# A nanobody against the toxin RelE

The surface that this nanobody covers on RelE, an addiction module toxin from Caulobacteraceae, is mostly helical. Aliphatic side chains lie among acidic ones, joined by an arginine and by a tryptophan from a strand. All structures and binding effects described here are computed predictions, and none comes from experiment.

Target sequence: MDGRRLKAIWTPQAQAELEDGVNFIARDNISAAIATEDRVLASAAGLRDFPNKGRARPDGRRELVVAATPFLLVYRVEHDSVLILRVWHTSREPQA

Starting nanobody: EVQLVESGGGLVQPGGSLRLSCAASGFTSIEYKQIGWVRRAPGKGEELVARIRAAIGSTSYADSVKGRFTISADISKNTAYLQMNSLRVEDTAVYYCARVLILGDLSNYAVDYWGQGTLVTVSS

Here is the predicted structure of the unmutated complex.
């Protein structure tokens, strides 16, 4: 366990939200959609090495704004993984 | 300079197997990209047969190859693979590794860049 990189695990909701957000951008700009997906996936992968990079929330989850994109990641640090819960558009009001 | 280089094509009998490799070179990691295998056969259109998002661990397959083909990635080697089992004559094509974006389903996709292609011939 020590010295091992955490695993990044994506919930079905987070996978769908990424796909929907990227496809929405692709309607107007395929190159921007490609770049956005790359940045989101790379940011999530980086949490395997730096799980505390995102801002802590009172409910125990964490948020990481993905630079140069309109998205943030909502995630939770688990025993041996980082669980990606949401891909949220930063201009939308969070929902319960 | 980013390149996708395919290998592993060849001649195989119906019912046989082949494993295609797609090595990415340069400074691009395939982990953060959608990588797909697109095939083209003479007199036929192109078909995206498999796609992987290695960072998520998600894969998708065309109905024509489901249950027979498996896409995978080895991030440490920056290489994607297409394991092709139970091959049929109609699988004969040039297979291209490609950086793709899926626009809804596998019949609607965009290609950012292509590999050079590797020929697979299924024939007795």
């Amino acid at each position: 366990m020590d010295g091992r990189r955490l695993k990044a695990i994506w919930t079905p909701q987070a996978q769908a939200e990424l796909e929907d957000g990227v496809n929405f951008i692709a309607r107007d700009n395929i190159s921007a959609a490609i770049a956005t997906e790359d940045r989101v996936l790379a940011s999530a992968a980086g949490l395997r090495d730096f799980p505390n990079k995102g801002r802590a929330r009172p409910d125990g989850r964490r948020e990481l704004v993905v630079a140069a994109t309109p998205f943030l990641l909502v995630y939770r640090v688990e025993h041996d993984s980082v669980l990606i819960l949401r891909v949220w558009h930063t201009s939308r009001e969070p929902q319960a | 300079e980013v390149q996708l280089v395919e290998s592993g094509g060849g001649l195989v009998q119906p019912g046989g197997s082949l494993r295609l490799s797609c090595a990415a070179s340069g400074f691009t990691s395939i982990e953060y990209k959608q990588i797909g295998w697109v095939r083209r056969a003479p007199g036929k259109g192109e078909e995206l047969v498999a796609r992987i998002r290695a960072a998520i661990g998600s894969t998708s397959y065309a109905d024509s190859v489901k249950g027979r083909f498996t896409i995978s990635a080895d991030i440490s080697k920056n290489t994607a693979y297409l394991q092709m089992n139970s091959l049929r004559v109609e699988d004969t094509a040039v297979y291209y590794c490609a950086r793709v974006l899926i626009l809804g389903d596998l019949s609607n996709y965009a290609v950012d860049y292509w590999g050079q292609g590797t020929l697979v011939t299924v024939s007795s």

Numbering runs sequentially along each chain and follows no antibody scheme. In the binder's CDR1, E31 and K33 form salt bridges with target R48 and D38, respectively, Y32 covers target L41, A42 and A45, and Q34 hydrogen-bonds to target E37. In CDR2, R53 pairs with target E37, while A55 and I56 meet target L41. CDR3 sets R99 against target D38, and its L101, A110 and D112 together cover target V22, I30 and I34. Each mutant is made from, and compared with, the best design so far, called the reference.

1. The binder with L103F is predicted to bind less avidly than the reference. L103 in CDR3 only grazes target N23 and A26. A rigid ring may be harder to accommodate at this rim, but the mutant has no reliable pose, and such light contacts do not explain the loss.

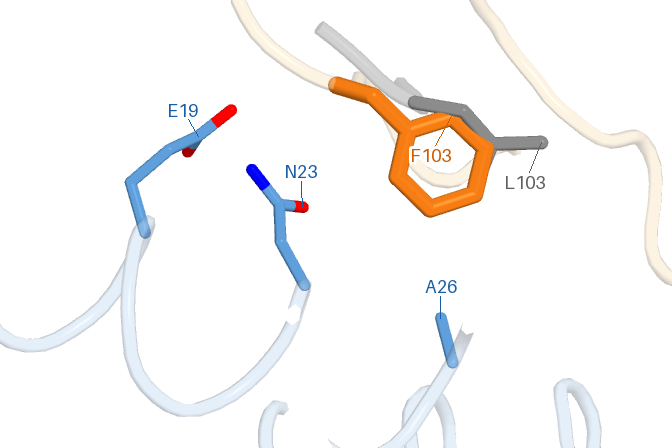
L103F near target E19, N23 and A26, with the old side chain gray, the new one orange and target residues blue. In every panel, a dashed line is a polar contact in that particular model; some don't hold up in repeat predictions, and the text doesn't count them.

2. When it comes to K33Y/R99Y, modelled binding gets far worse. Both original side chains offer a positive charge to target D38, and neutral tyrosines cannot replace those salt bridges. The mutant cannot be placed with confidence, possibly because the carboxylate is left without a countercharge.

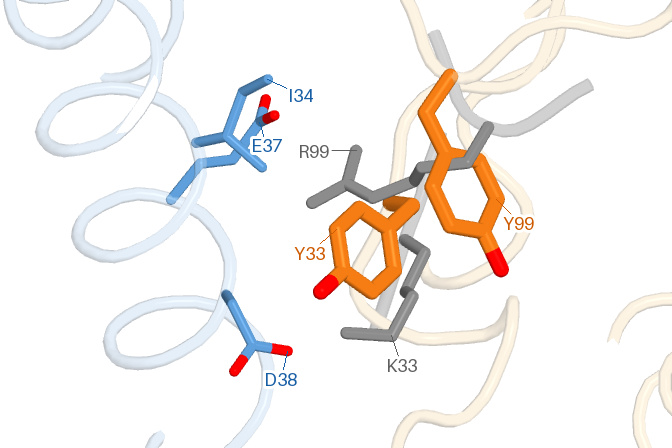
K33Y/R99Y beside target I34, E37 and D38.

3. The modelled interface after R99Y is plausibly as stable as before. The salt bridge to target D38 disappears, and the tyrosine finds no lasting partner. The arginine therefore seems dispensable while binder K33 remains, which points to K33Y, alone or in combination, as the source of the previous loss. The reference stays unchanged.

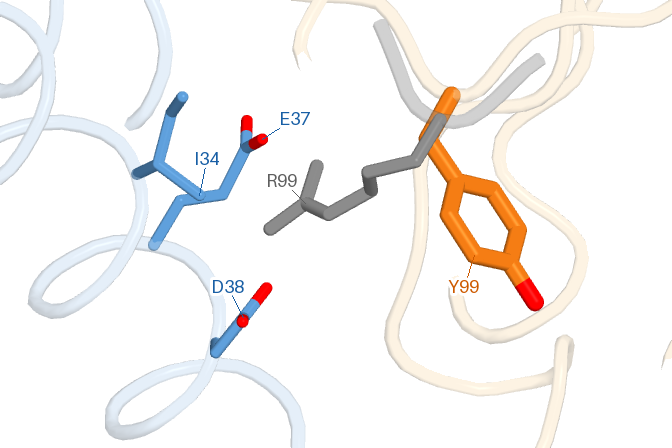
R99Y with target I34, E37 and D38.

4. The predicted effect of Y32I/Q34N is about neutral for binding. Isoleucine keeps target L41 and A42 but loses A45, and the shorter amide gives up the hydrogen bond to target E37. Meanwhile binder R53 replaces A55 against target L41. The interface appears to absorb these modest changes, but the swaps are not kept.

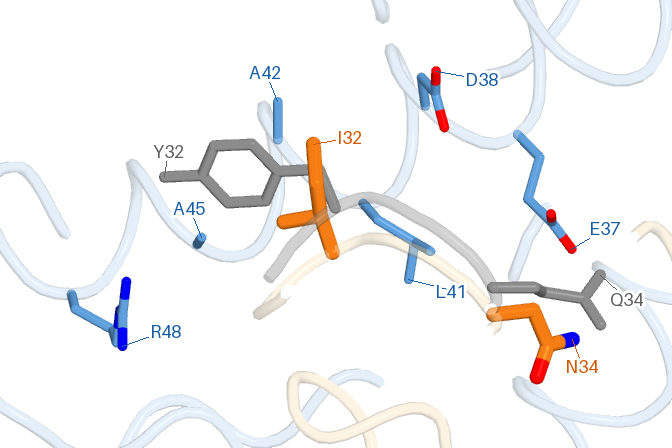
Y32I/Q34N facing target E37, L41, A42 and A45.

5. The binder with Q34Y/I102V is a far weaker predicted hit than the reference. Q34 lies against target E37 and hydrogen-bonds to it, whereas I102 in CDR3 merely brushes target N23. Crowding by the tyrosine ring is a reasonable suspicion, although this mutant gives no dependable structure and does not separate the swaps.

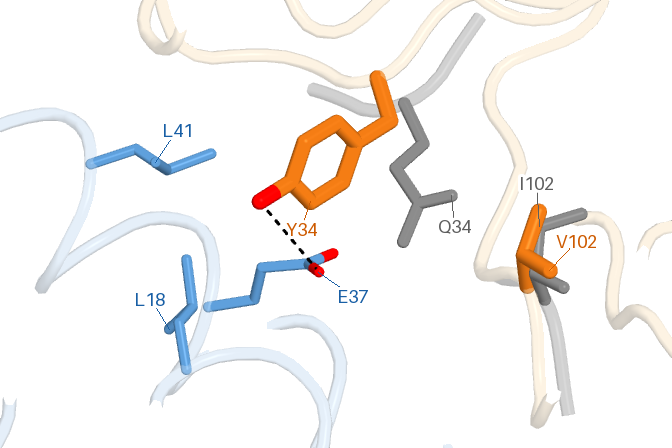
The Q34Y/I102V mutant near target L18, E37 and L41.

6. The binder with L101G is expected to bind far less avidly than the reference. The CDR3 leucine rests on target V22 and I34, and without it no convincing pose emerges. Glycine removes that nonpolar packing and may also loosen the loop, either of which could account for the loss.

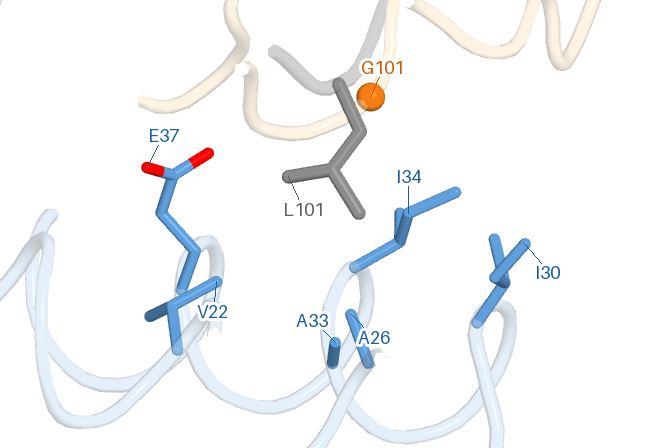
L101G laid onto the earlier design's pose, with target V22, A26, A33 and I34.

7. With Y32W/A110D, predicted binding gets worse. Tryptophan brings a larger ring to target L41, A42 and A45, while aspartate puts a charge where alanine meets target I30. Excess bulk and the cost of stripping water from a carboxylate are both possible causes, and the uncertain pose cannot distinguish them.

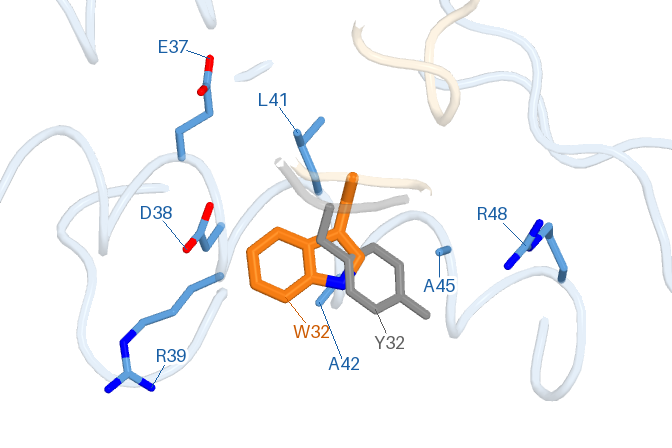
Y32W laid onto the earlier design's pose, near target D38, L41, A42 and A45.

8. The interface after K33H/S107D is computed to be far less stable. Histidine is shorter than lysine and mostly uncharged at neutral pH, so it is a poor substitute in the salt bridge to target D38. No trustworthy pose is available, but binder S107 has no persistent target contact in the reference, making K33H the likelier cause.

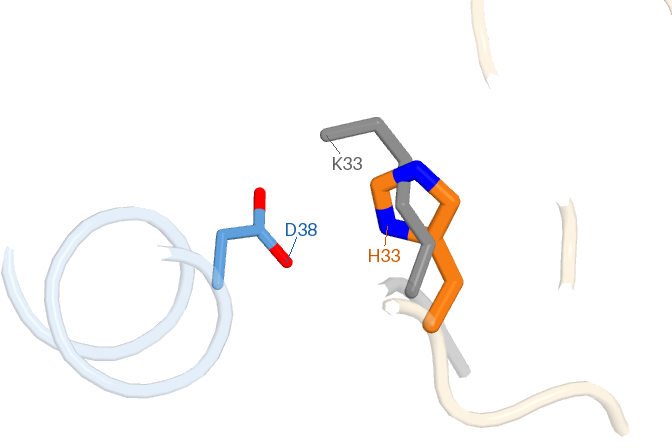
K33H opposite target D38.

9. The predicted effect of A55R/I56R is strongly unfavorable. In the reference, both CDR2 residues lie against target L41, and I56 also reaches target W10 and Q15. Long, charged side chains probably suit this largely nonpolar patch poorly, though neither their placement nor their separate effects can be established.

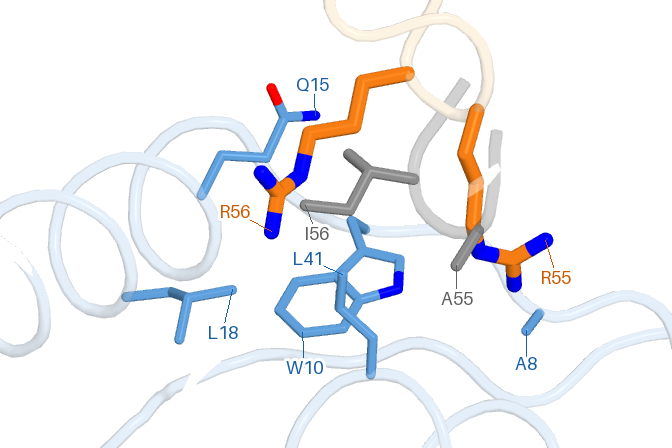
A55R/I56R by target W10, Q15, L18 and L41.

10. K33H/S58L makes a much weaker hit than the reference in the prediction. Binder S58 only skims target Q15, whereas the lysine salt bridge to target D38 is again removed, and the pose is unresolved. A large loss with a different companion swap strengthens the inference that K33 matters.

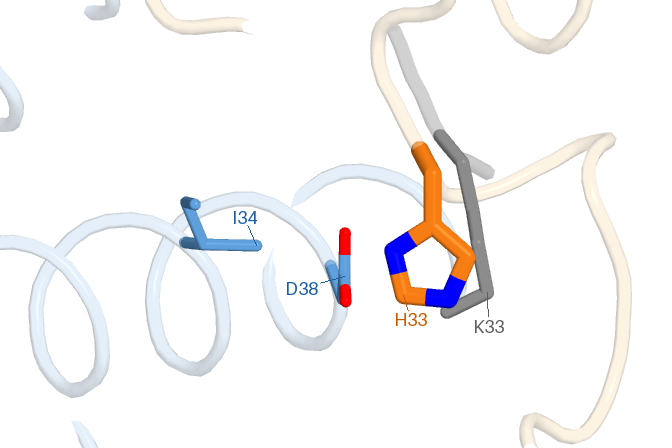
K33H with target I34 and D38.

11. By calculation, the binder with Q34N/L101M should bind much less avidly than the reference. Q34N is tolerated alongside Y32I, so suspicion falls on L101M. Flexible, unbranched methionine may fit target V22 and I34 less snugly than leucine does. No firm pose confirms this, and the swaps may act together.

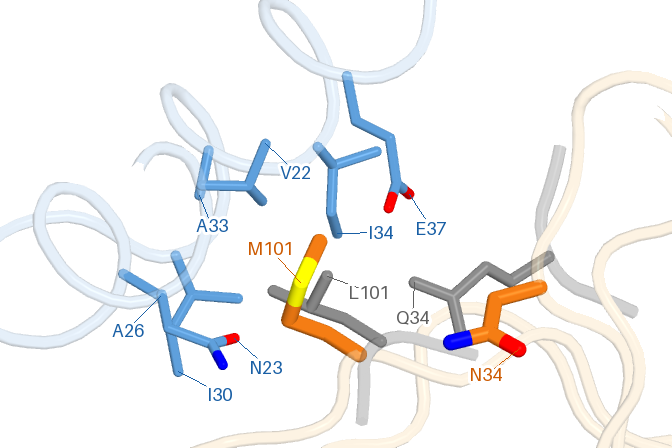
Q34N/L101M among target V22, A33, I34 and E37.

12. For S58R/R99Y, modelled binding gets worse. Because R99Y alone is neutral, S58R is implicated, at least in this combination. It replaces a small serine at the fringe of target Q15 with a bulky cation, but the mutant's placement is too uncertain to show why that hurts.

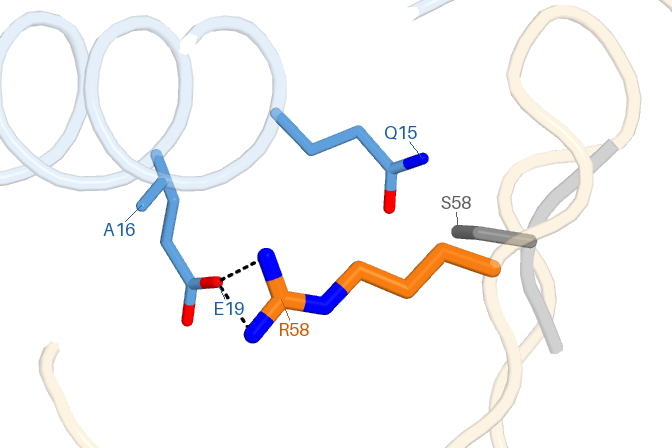
S58R near target Q15, A16 and E19.

13. The predicted interface after Y32M is about as stable as before. Methionine retains target L41 and A45 but loses A42, and binder A55 slips off target L41. As with isoleucine, a nonpolar side chain seems able to stand in for the tyrosine ring and its hydroxyl. The starting design remains the reference.

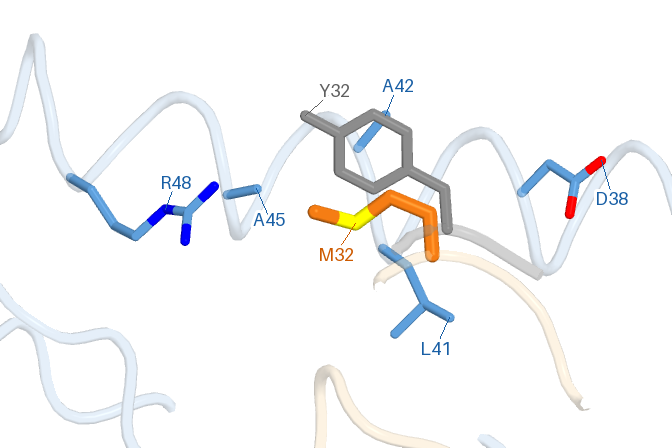
Y32M over target L41, A42 and A45.

14. The computed effect of Y32V/I56R is strongly unfavorable for binding. Valine offers less surface to the target helix, and arginine again replaces the isoleucine lying on target W10, Q15 and L41. Since binder position 32 accepts isoleucine and methionine, I56R is the stronger suspect, although no secure pose is obtained and valine may contribute.

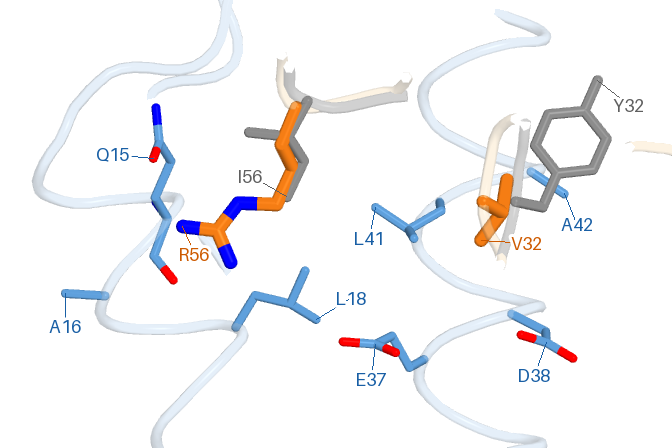
Y32V/I56R laid onto the earlier design's pose, with target Q15, L18, L41 and A42.

15. The binder with I102V is a stronger predicted hit than the reference. Valine, shorter by one carbon, brushes target N23 just as isoleucine does, so the contacts do not explain the gain. The result does suggest that Q34Y drives the loss in mutant 5. I102V is carried forward in the new reference.

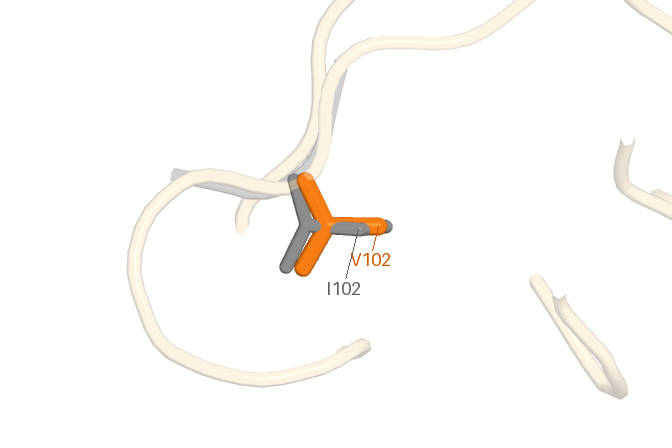
I102V, with no target residue close enough to be drawn.

16. The binder with Y32K is predicted to bind far less avidly than the reference. Lysine brings a charge to the nonpolar patch of target L41, A42 and A45, with target R48 nearby, and no settled pose results. Poorer packing, the cost of burying an ammonium group and repulsion from the arginine could each contribute.

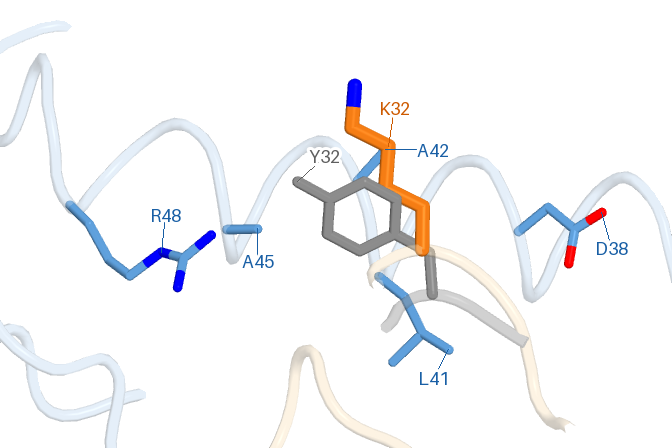
Y32K facing target L41, A42, A45 and R48.

17. When it comes to Y32F/R99I, predicted binding gets far better. Phenylalanine keeps target L41, A42 and A45 and adds packing against target D38. Isoleucine makes no lasting target contact, leaving binder K33 to pair with D38. Losing the hydroxyl may let the ring settle more closely, and losing the arginine may remove a redundant charge, but neither swap is tested alone. Both join I102V in the new reference.

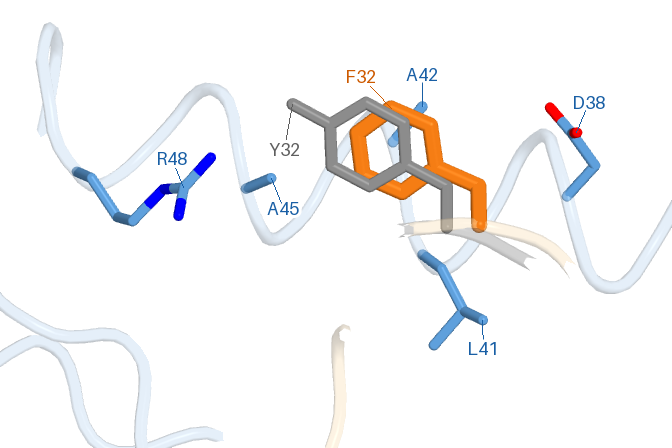
Y32F against target D38, L41, A42 and A45.

18. The modelled interface after A110V/D112E is plausibly less stable. Valine still meets target I30, and glutamate still lies on target I34. The larger CDR3 side chains gain no new partners, and the unchanged contacts leave the loss unexplained. Neither swap is kept.

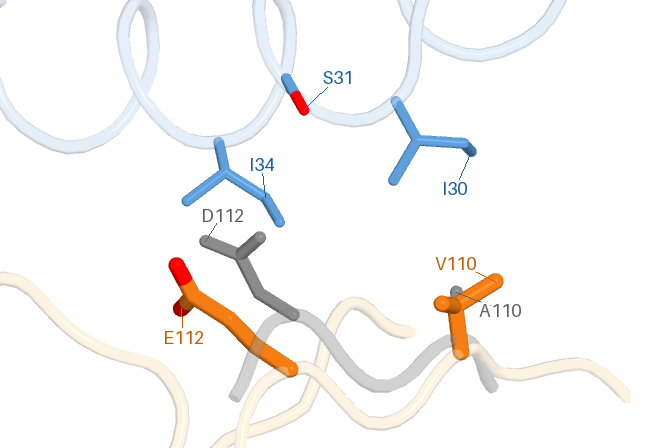
A110V/D112E beside target I30, S31 and I34.

The best design overall carries Y32F/R99I/I102V. It is predicted to bind far better than the starting nanobody, and its interface is modelled with confidence.

Final nanobody: EVQLVESGGGLVQPGGSLRLSCAASGFTSIEFKQIGWVRRAPGKGEELVARIRAAIGSTSYADSVKGRFTISADISKNTAYLQMNSLRVEDTAVYYCAIVLVLGDLSNYAVDYWGQGTLVTVSS

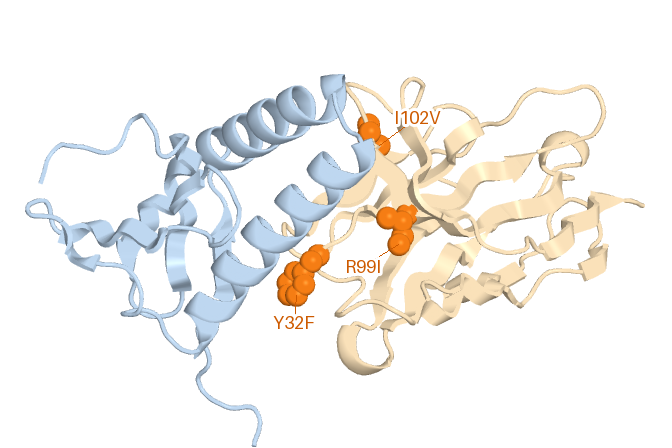
The whole final complex, with the target pale blue, the binder pale orange and the side chains changed by Y32F/R99I/I102V as orange spheres.

For this face of RelE, the predictions favor nonpolar cover over the aliphatic patches. Binder position 32 does best with phenylalanine, tested together with I99, against target L41, A42 and A45, while tyrosine, methionine and isoleucine are tolerated. Leucine at 101 is favored against target V22 and I34. The best design also retains A55 and I56 around target L41, and A110 and D112 on target I30 and I34.

At the target's acidic residues, the predictions favor keeping binder K33 for D38 and an amide at binder position 34 for E37. The salt bridge from binder R99 appears expendable, and those from E31 and R53 persist but are untested. Valine is preferred to isoleucine at binder position 102, for no evident structural reason.

The clearest binder swaps to avoid are lysine at 32 and glycine at 101. Combined swaps also argue, less directly, against removing the charge at 33, placing tyrosine at 34 or methionine at 101, introducing arginine at 55, 56 or 58, and enlarging 110 and 112. Even at the rim, phenylalanine at 103 is predicted to weaken binding.